The target is a nuclear transport factor 2 family protein from Xanthomonas vesicatoria.

Target sequence: MSLLVAFDTVAVYLPATPASSDERNVKGDTSSLSAYNACDMKRVGELVSSDIEFYHDKTGLSASRAAVVDSLRNGPCADPTSRLRRELIAESLAFHPLKQGYAILSGPHRFYVHKRDQPERLDGQADFITVWKRDGGYWHMHRVLSGAHTP

Starting minibinder, our first baseline: EEEDFDRILERFSKFPKKERKMLIPILRRDLDRMKKEAEEGGASEDQQEVIRFLSKLLRKMRKHLKEEEE

This is the structural model for those sequences.
């Protein structure tokens, strides 16, 4: 389950735009870095746009906020004794700010699985391309392609 | 500018063909909406720049897929 490809790192990685962004709003938002790894469904819902389109190679297209949250609840967050942790490969990320509060983030990421009482192990690697949209001073995932999973 | 497209397209090329074909209509829907809004309300320079970037990106993505099929 690799639905939530970019949330933690993109929230941290997307700097204030040079002219208008206030990164200090990050201090008021506690969901950013760990929301997905902590399975915080409310914060995940706040990080995506209401009309998100999220394509995942293993689960298909989720075309609403509710569908994205349900995929997390029923997938990587369904078993409390087994958690998936996403790690972005920062040096391989490509961030492309655009005007009008859009940005495109692309890159690889790794997934680690942690079962209770066992060491964390590498679960896989994948690629993503995500269109982010800034609204109300906050960045939201808006259009996502997550795929090319190996193994 | 071209570096941005090259890096996005490099990532795009790593997806299987089926997945690449899924992204194109997703982005097309947003682009069509932006163009319609620009026609109705007049486009600022910033709006036009986003439209131009996404239009060029989609064109390059379509070309990439066509070249693979041939």
């Amino acid at each position: 389950m690799s639905l939530l490809v970019a949330f933690d790192t993109v929230a941290v990685y997307l700097p204030a735009t040079p002219a208008s962004s206030d990164e200090r709003n990050v201090k008021g938002d506690t969901s950013s870095l760990s929301a997905y790894n902590a399975c915080d469904m409310k914060r995940v819902g706040e990080l995506v746009s209401s009309d998100i389109e999220f394509y995942h190679d293993k689960t298909g297209l989720s075309a609403s906020r509710a569908a994205v949250v349900d995929s997390l609840r029923n997938g990587p967050c369904a078993d409390p004794t087994s958690r998936l942790r996403r790690e972005l490969i920062a040096e391989s990320l490509a961030f492309h700010p655009l005007k009008q509060g859009y940005a495109i983030l692309s890159g690889p990421h790794r997934f680690y699985v942690h079962k209770r009482d066992q060491p964390e192990r590498l679960d896989g690697q994948a690629d993503f391309i995500t269109v982010w949209k800034r609204d109300g001073g906050y960045w939201h995932m808006h259009r996502v392609l997550s795929g090319a999973h190996t193994p | 500018e071209e570096e941005d497209f090259d890096r996005i397209l490099e990532r795009f090329s790593k997806f299987p063909k089926k997945e690449r074909k899924m992204l194109i209509p997703i982005l097309r829907r947003d682009l069509d909406r932006m163009k319609k809004e620009a026609e109705e309300g007049g486009a600022s320079e910033d709006q036009q720049e986003v439209i131009r970037f996404l239009s060029k990106l989609l064109r390059k993505m379509r070309k990439h897929l066509k070249e693979e099929e041939e």

All structures and binding outcomes here are computed predictions, not measurements.

## Mutant 1: positions 11, 14, 44 and 54

With R to E at position 11, K to H at 14, S to N at 44 and L to P at 54, the binder's predicted affinity drops sharply. Its R11 originally lies across target S106, G107, P108 and I129 and forms a salt bridge with D127. The mutant has no reliable docked arrangement. Proline could disrupt helix 3, but no replacement can be singled out.

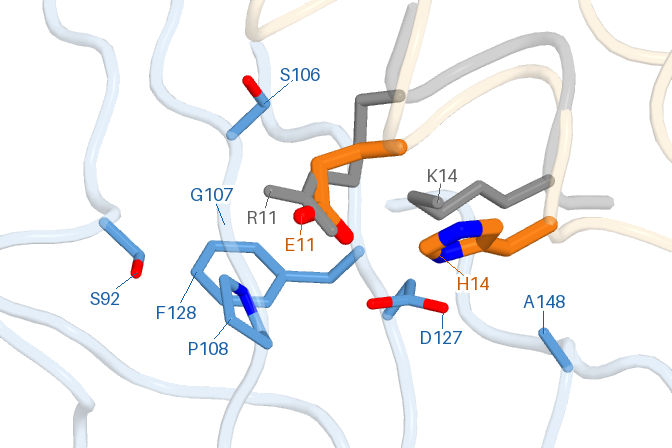
Binder R11E and K14H near target S106, D127 and A148, with old side chains gray, new ones orange and target residues blue. Throughout, dashed lines are the polar contacts of just the one model drawn; the description keeps to bonds found in a majority of the models.

## Mutant 2: position 11

In the presence of R to W at position 11, modelled binding appears greatly diminished. No convincing complex emerges. A broad, rigid ring may fit poorly where arginine's flexible chain crosses the target's strands.

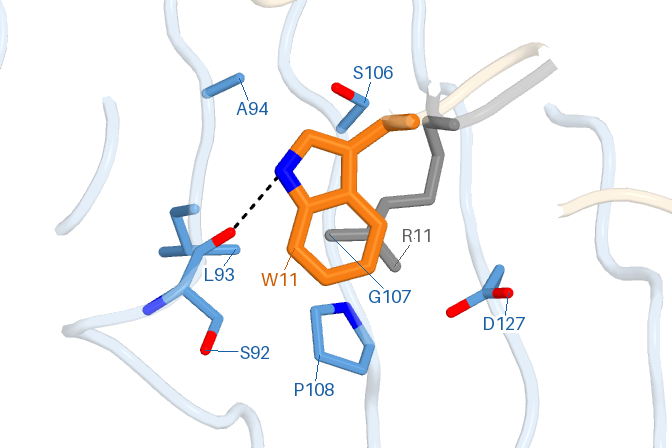
Binder R11W beside target S106, G107, P108 and D127.

## Mutant 3: position 46

Checked computationally, D to V at position 46 looks like a major downgrade. Binder D46, in helix 3, sits against target K99 and Q100, while the mutant cannot be placed with confidence. An acid plausibly suits this lysine-bearing patch better than valine, which also favors helices only weakly.

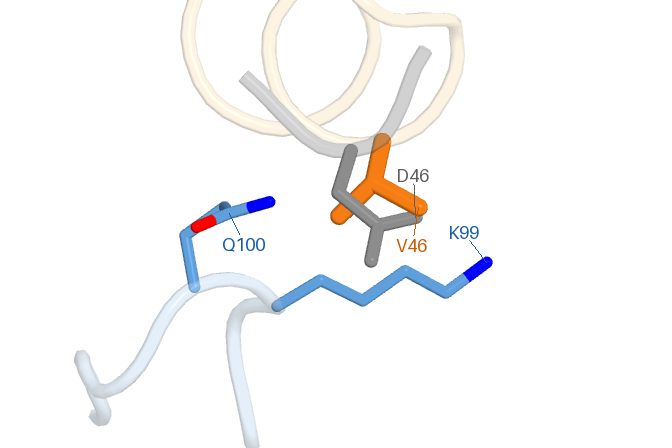
Binder D46V beside target K99 and Q100.

## Mutant 4: position 22

Once M to A at position 22 is introduced, binding is expected to increase. Alanine still touches target Y55, as methionine did, while binder E19 loses contact with that ring. Perhaps a smaller side chain lets helix 2 settle more comfortably, though the contacts don't establish this. This mutant becomes the baseline.

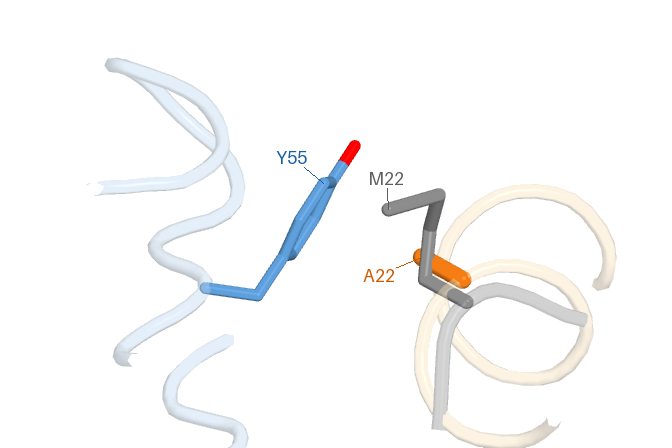
Binder M22A beside target Y55.

## Mutant 5: positions 14, 22, 33 and 47

With K to Q at position 14, A to K at 22, R to D at 33 and Q to D at 47, affinity will probably fall steeply. Binder D47 gains a hydrogen bond to target Q100, but position 33 loses one to Y102, and Q14 only grazes D127. Binder R7 and I8 also let go of target H96. The losses seem to outweigh the gains.

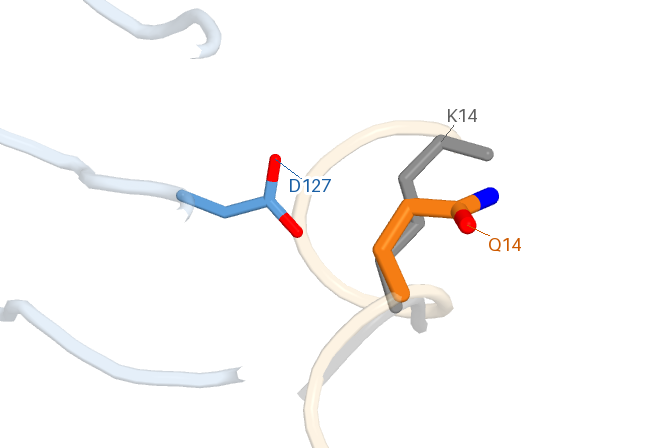
Binder K14Q beside target D127.

## Mutant 6: positions 15, 30, 44 and 54

Given F to V at position 15, D to L at 30, S to T at 44 and L to I at 54, predicted binding appears much weaker. The binder's loop residue F15 spreads over target D127, F128, I129, L145, G147 and A148, whereas valine reaches only A148. Binder L30 trades a hydrogen bond to target H142 and a salt bridge with R143 for packing, and the whole binder shifts. Either change could contribute.

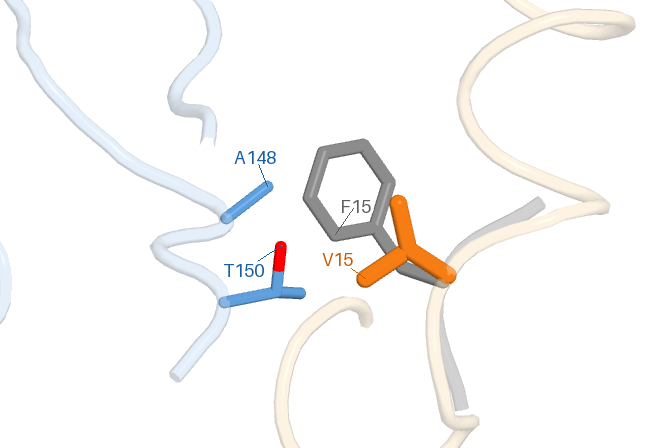
Binder F15V near target A148 and T150, with the old binder laid onto the new pose.

## Mutant 7: positions 4, 11, 19 and 26

In the model, D to S at position 4, R to M at 11, E to G at 19 and I to M at 26 look like a wash. Binder M11 keeps arginine's packing without its salt bridge, and G19 gives up a hydrogen bond to target A148's backbone. Meanwhile, binder S4 hydrogen-bonds to target H96, and M26's backbone to R143. These effects may cancel, and the baseline stays.

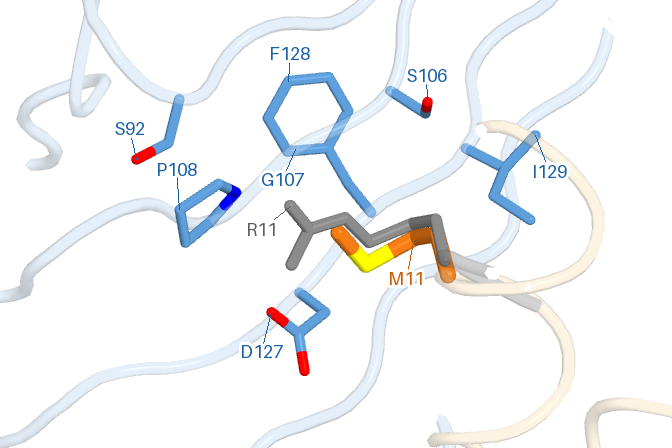
Binder R11M beside target S106, G107, D127 and I129.

## Mutant 8: positions 8, 26, 29 and 47

Once we combine I to A at position 8, I to L at 26, R to I at 29 and Q to V at 47, binding is expected to decrease greatly. No dependable pose remains. Binder A8 offers less surface to target H96 and I104, and I29 cannot pair with E53, but their effects are inseparable here.

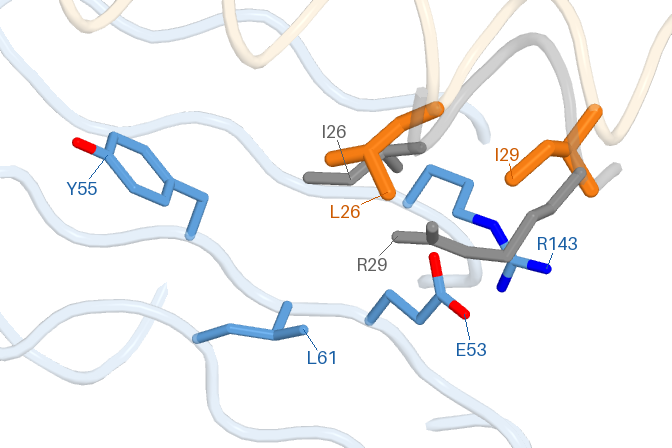
Binder I26L and R29I near target E53, L61 and R143.

## Mutant 9: position 8

With I to V at position 8, affinity will probably decrease. Valine still meets target I104 but no longer reaches H96. Isoleucine's extra carbon apparently helps helix 1 span the two.

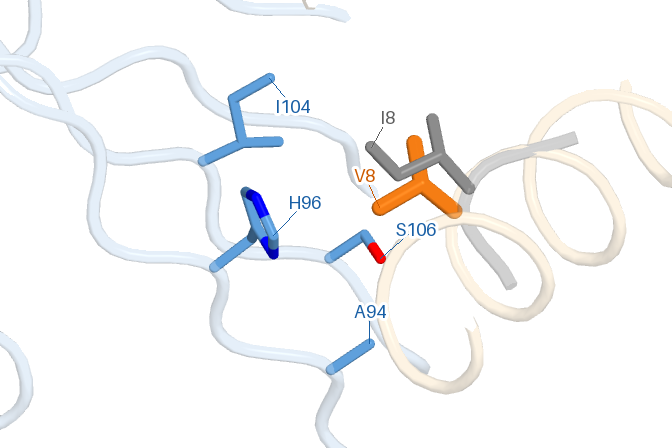
Binder I8V beside target H96 and I104.

## Mutant 10: position 29

In the presence of R to S at position 29, modelled binding appears unaffected. The salt bridge with target E53 gives way to hydrogen bonds with E53 and R143. A small polar side chain seems an adequate substitute, though the baseline keeps arginine.

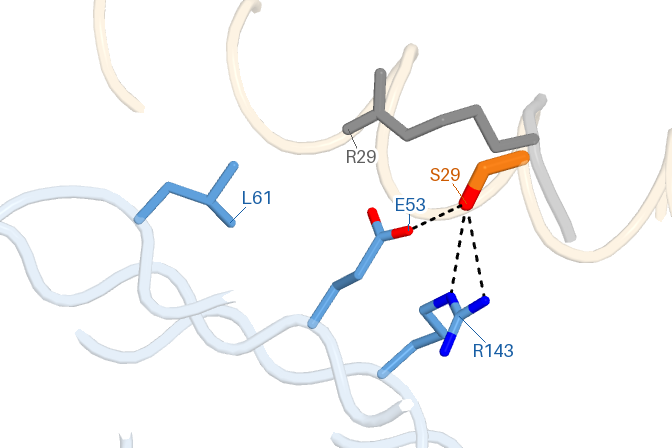
Binder R29S beside target E53 and R143.

## Mutant 11: position 33

Checked computationally, R to Y at position 33 looks like a substantial downgrade. Binder R33 hydrogen-bonds to target Y102 despite the nearby positive charge of K133, while tyrosine finds no lasting partner. That bond may be worth more than relieving the repulsion.

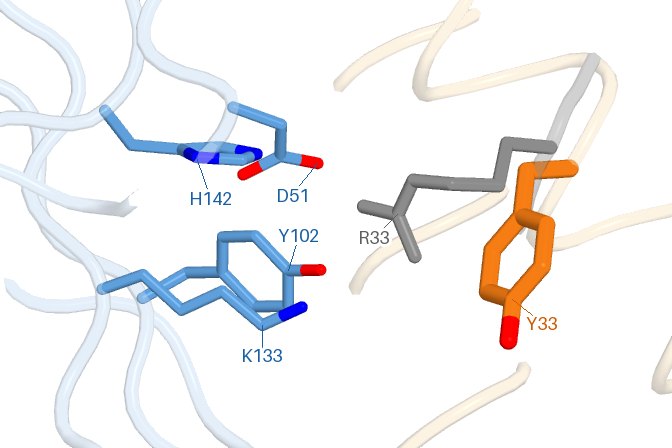
Binder R33Y near target Y102 and K133.

## Mutant 12: positions 7, 11, 28 and 29

Once R to E at positions 7 and 11 joins R to Q at 28 and R to K at 29, binding is expected to stay level. Binder E7 hydrogen-bonds to target H96, K29 preserves the salt bridge with E53, and position 28 stays off the interface. Binder E11 retains its packing despite facing negatively charged target D127, so positive charge there seems dispensable in this combination. The baseline stands.

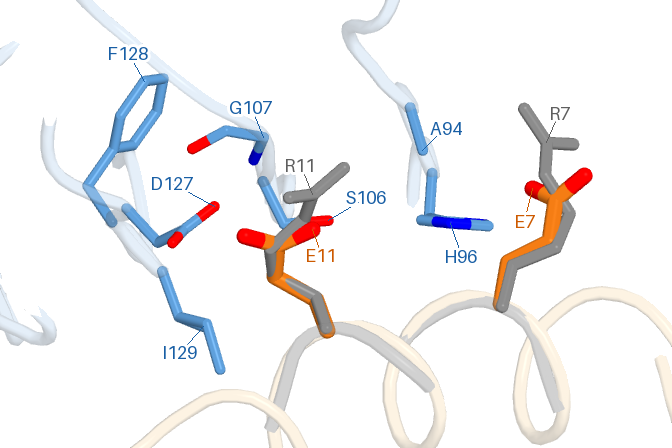
Binder R11E and R7E near target H96, S106 and D127.

## Mutant 13: positions 27, 33, 44 and 49

With L to M at position 27, R to E at 33, S to R at 44 and E to Q at 49, predicted affinity plunges. The binder's placement becomes uncertain. Losing its R33 bond to target Y102, or the acid beside target K99, could matter, but neither is isolated.

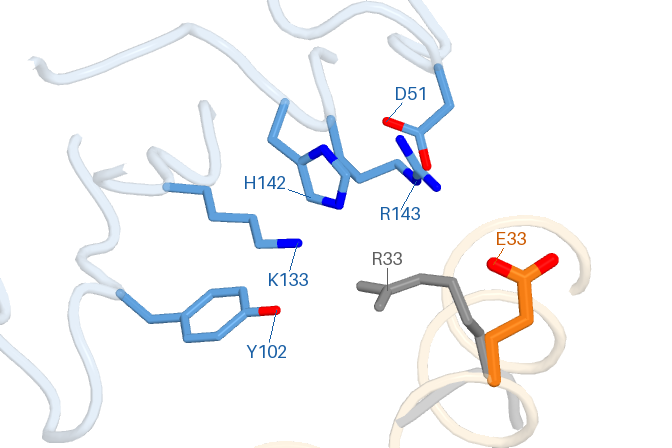
Binder R33E near target Y102 and K133, with the mutant laid onto the baseline's pose.

## Mutant 14: positions 4, 11, 16 and 19

Given D to Q at position 4, R to A at 11, P to I at 16 and E to Q at 19, modelled binding appears severely diminished. There is no trustworthy complex to inspect. Alanine removes most of the side chain covering target S106 and I129, and the binder's loop loses its rigid proline beside A148. The cause remains unresolved.

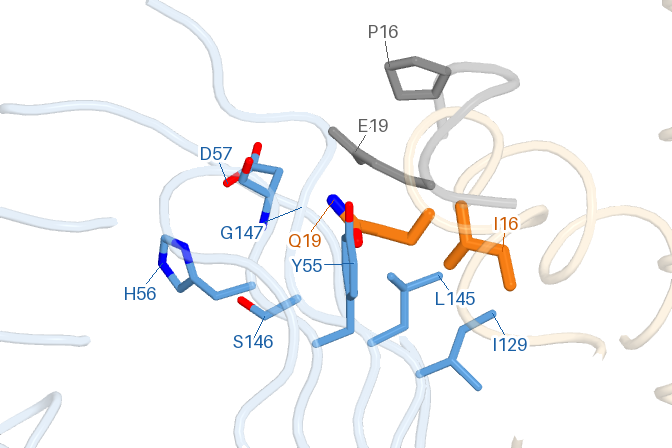
Binder E19Q and P16I near target Y55, D57 and G147, with the mutant laid onto the baseline's pose.

## Mutant 15: position 19

In the model, E to L at position 19 looks like a big downgrade. Leucine escapes repulsion from target D57 and contacts Y55 and L145, but drops the hydrogen bond to A148's backbone. Binder I8 and R11 also lose packing. Since mutant 7 tolerates glycine here, leucine's bulk may be unsettling the fit.

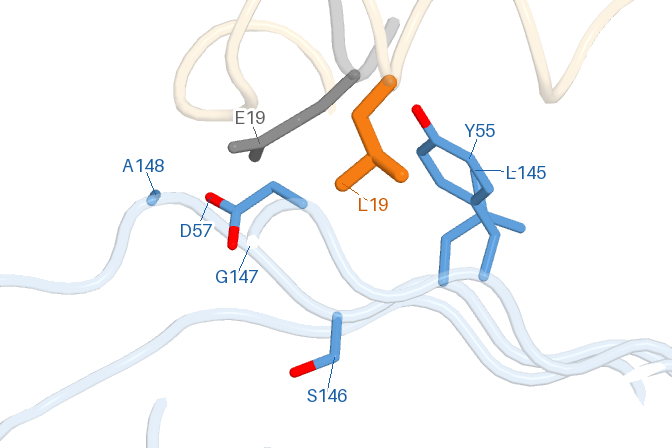
Binder E19L beside target Y55, D57, L145 and A148.

## Mutant 16: positions 8, 16, 26 and 29

Once we combine I to F at position 8, P to Y at 16, I to V at 26 and R to K at 29, binding is expected to decrease sharply. The prediction yields no credible pose. The new rings might crowd target H96, I104 or A148, while valine offers less reach toward L61, but these are guesses.

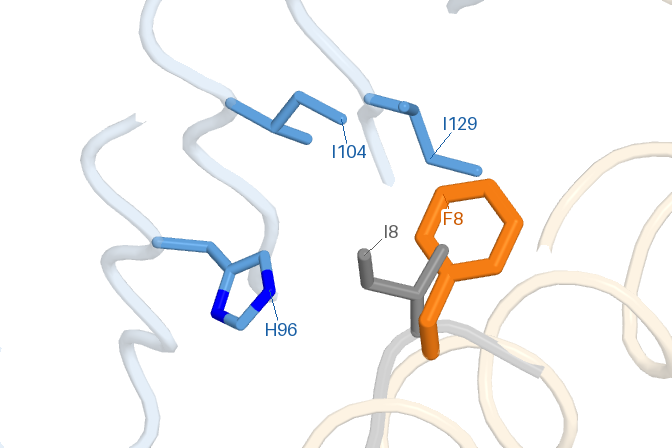
Binder I8F near target H96, I104 and I129.

## Mutant 17: position 11

With R to Y at position 11, affinity will probably fall a long way. Tyrosine rests on target S106, G107 and P108 but loses D127 and I129. Alongside the tryptophan result, this suggests the site prefers a flexible chain to a ring.

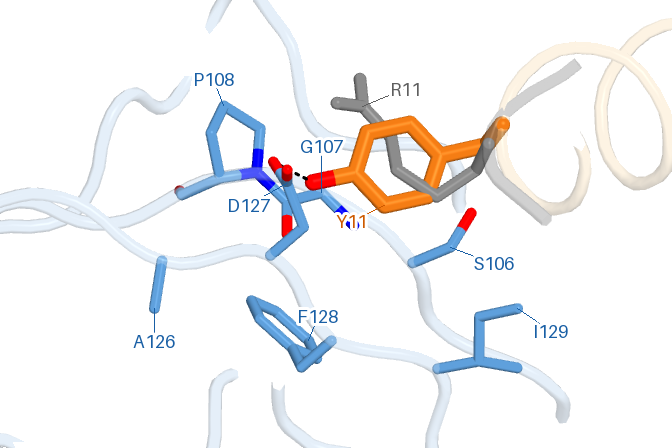
Binder R11Y near target S106, P108, D127 and I129.

## Mutant 18: positions 7, 14, 23 and 26

In the presence of R to E at position 7, K to R at 14, L to F at 23 and I to M at 26, predicted binding appears enhanced. Binder F23 extends leucine's contact with target L145 to I129 and R143. Binder M26 adds packing on target F54 and Y55, plus a backbone hydrogen bond to R143. Binder E7 hydrogen-bonds to target H96, while R14 only brushes D127 and A148. Fuller packing beneath helix 2 may explain the gain, but credit belongs to the set, which is carried forward.

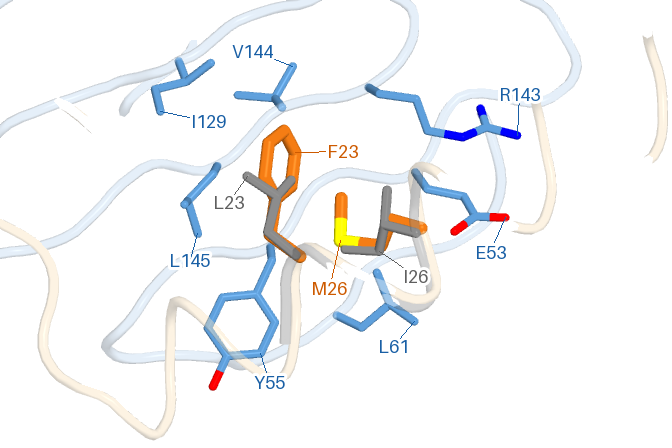
Binder I26M and L23F beside target Y55, I129, R143 and L145.

## What this target wants

The best design is mutant 18, which retains A22 from mutant 4 and is predicted to bind far better than the start.

Final sequence: EEEDFDEILERFSRFPKKERKAFIPMLRRDLDRMKKEAEEGGASEDQQEVIRFLSKLLRKMRKHLKEEEE

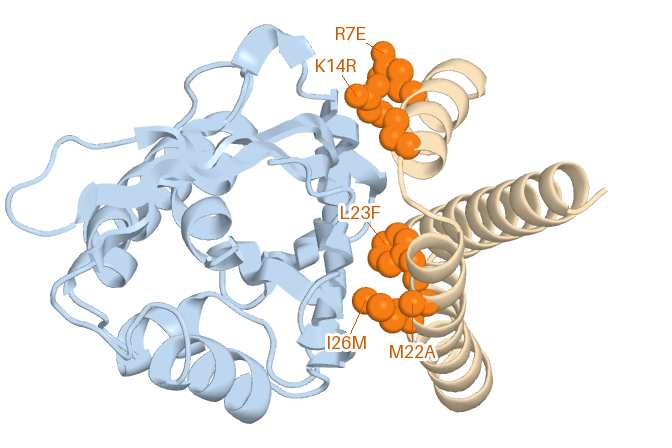
The final complex, with the target pale blue, the binder pale orange and side chains that differ from the start as orange spheres.

The predictions favor hydrophobic coverage of the target's strands: binder I8 across H96 and I104, F15 over D127 to I129 and L145 to A148, F23 on I129 and L145, and M26 beside Y55 and L61. Evidence for the last three comes from combined replacements. Binder position 22, facing target Y55, does better with alanine than methionine, and position 11 seems to suit a long, flexible side chain.

Around that packing, the models favor polar partners: binder D4 and E7 for target H96, E19 for A148's backbone, D30 for H142, R33 for Y102, and D46 and E49 for K99. Binder position 29 accepts arginine or serine beside target E53.

In the binder, the predictions argue against large aromatics at 11, valine at 8 or 46, leucine at 19 and tyrosine at 33. The last two remove a like-charge pairing yet weaken predicted binding, so check what else a charged residue does before replacing it.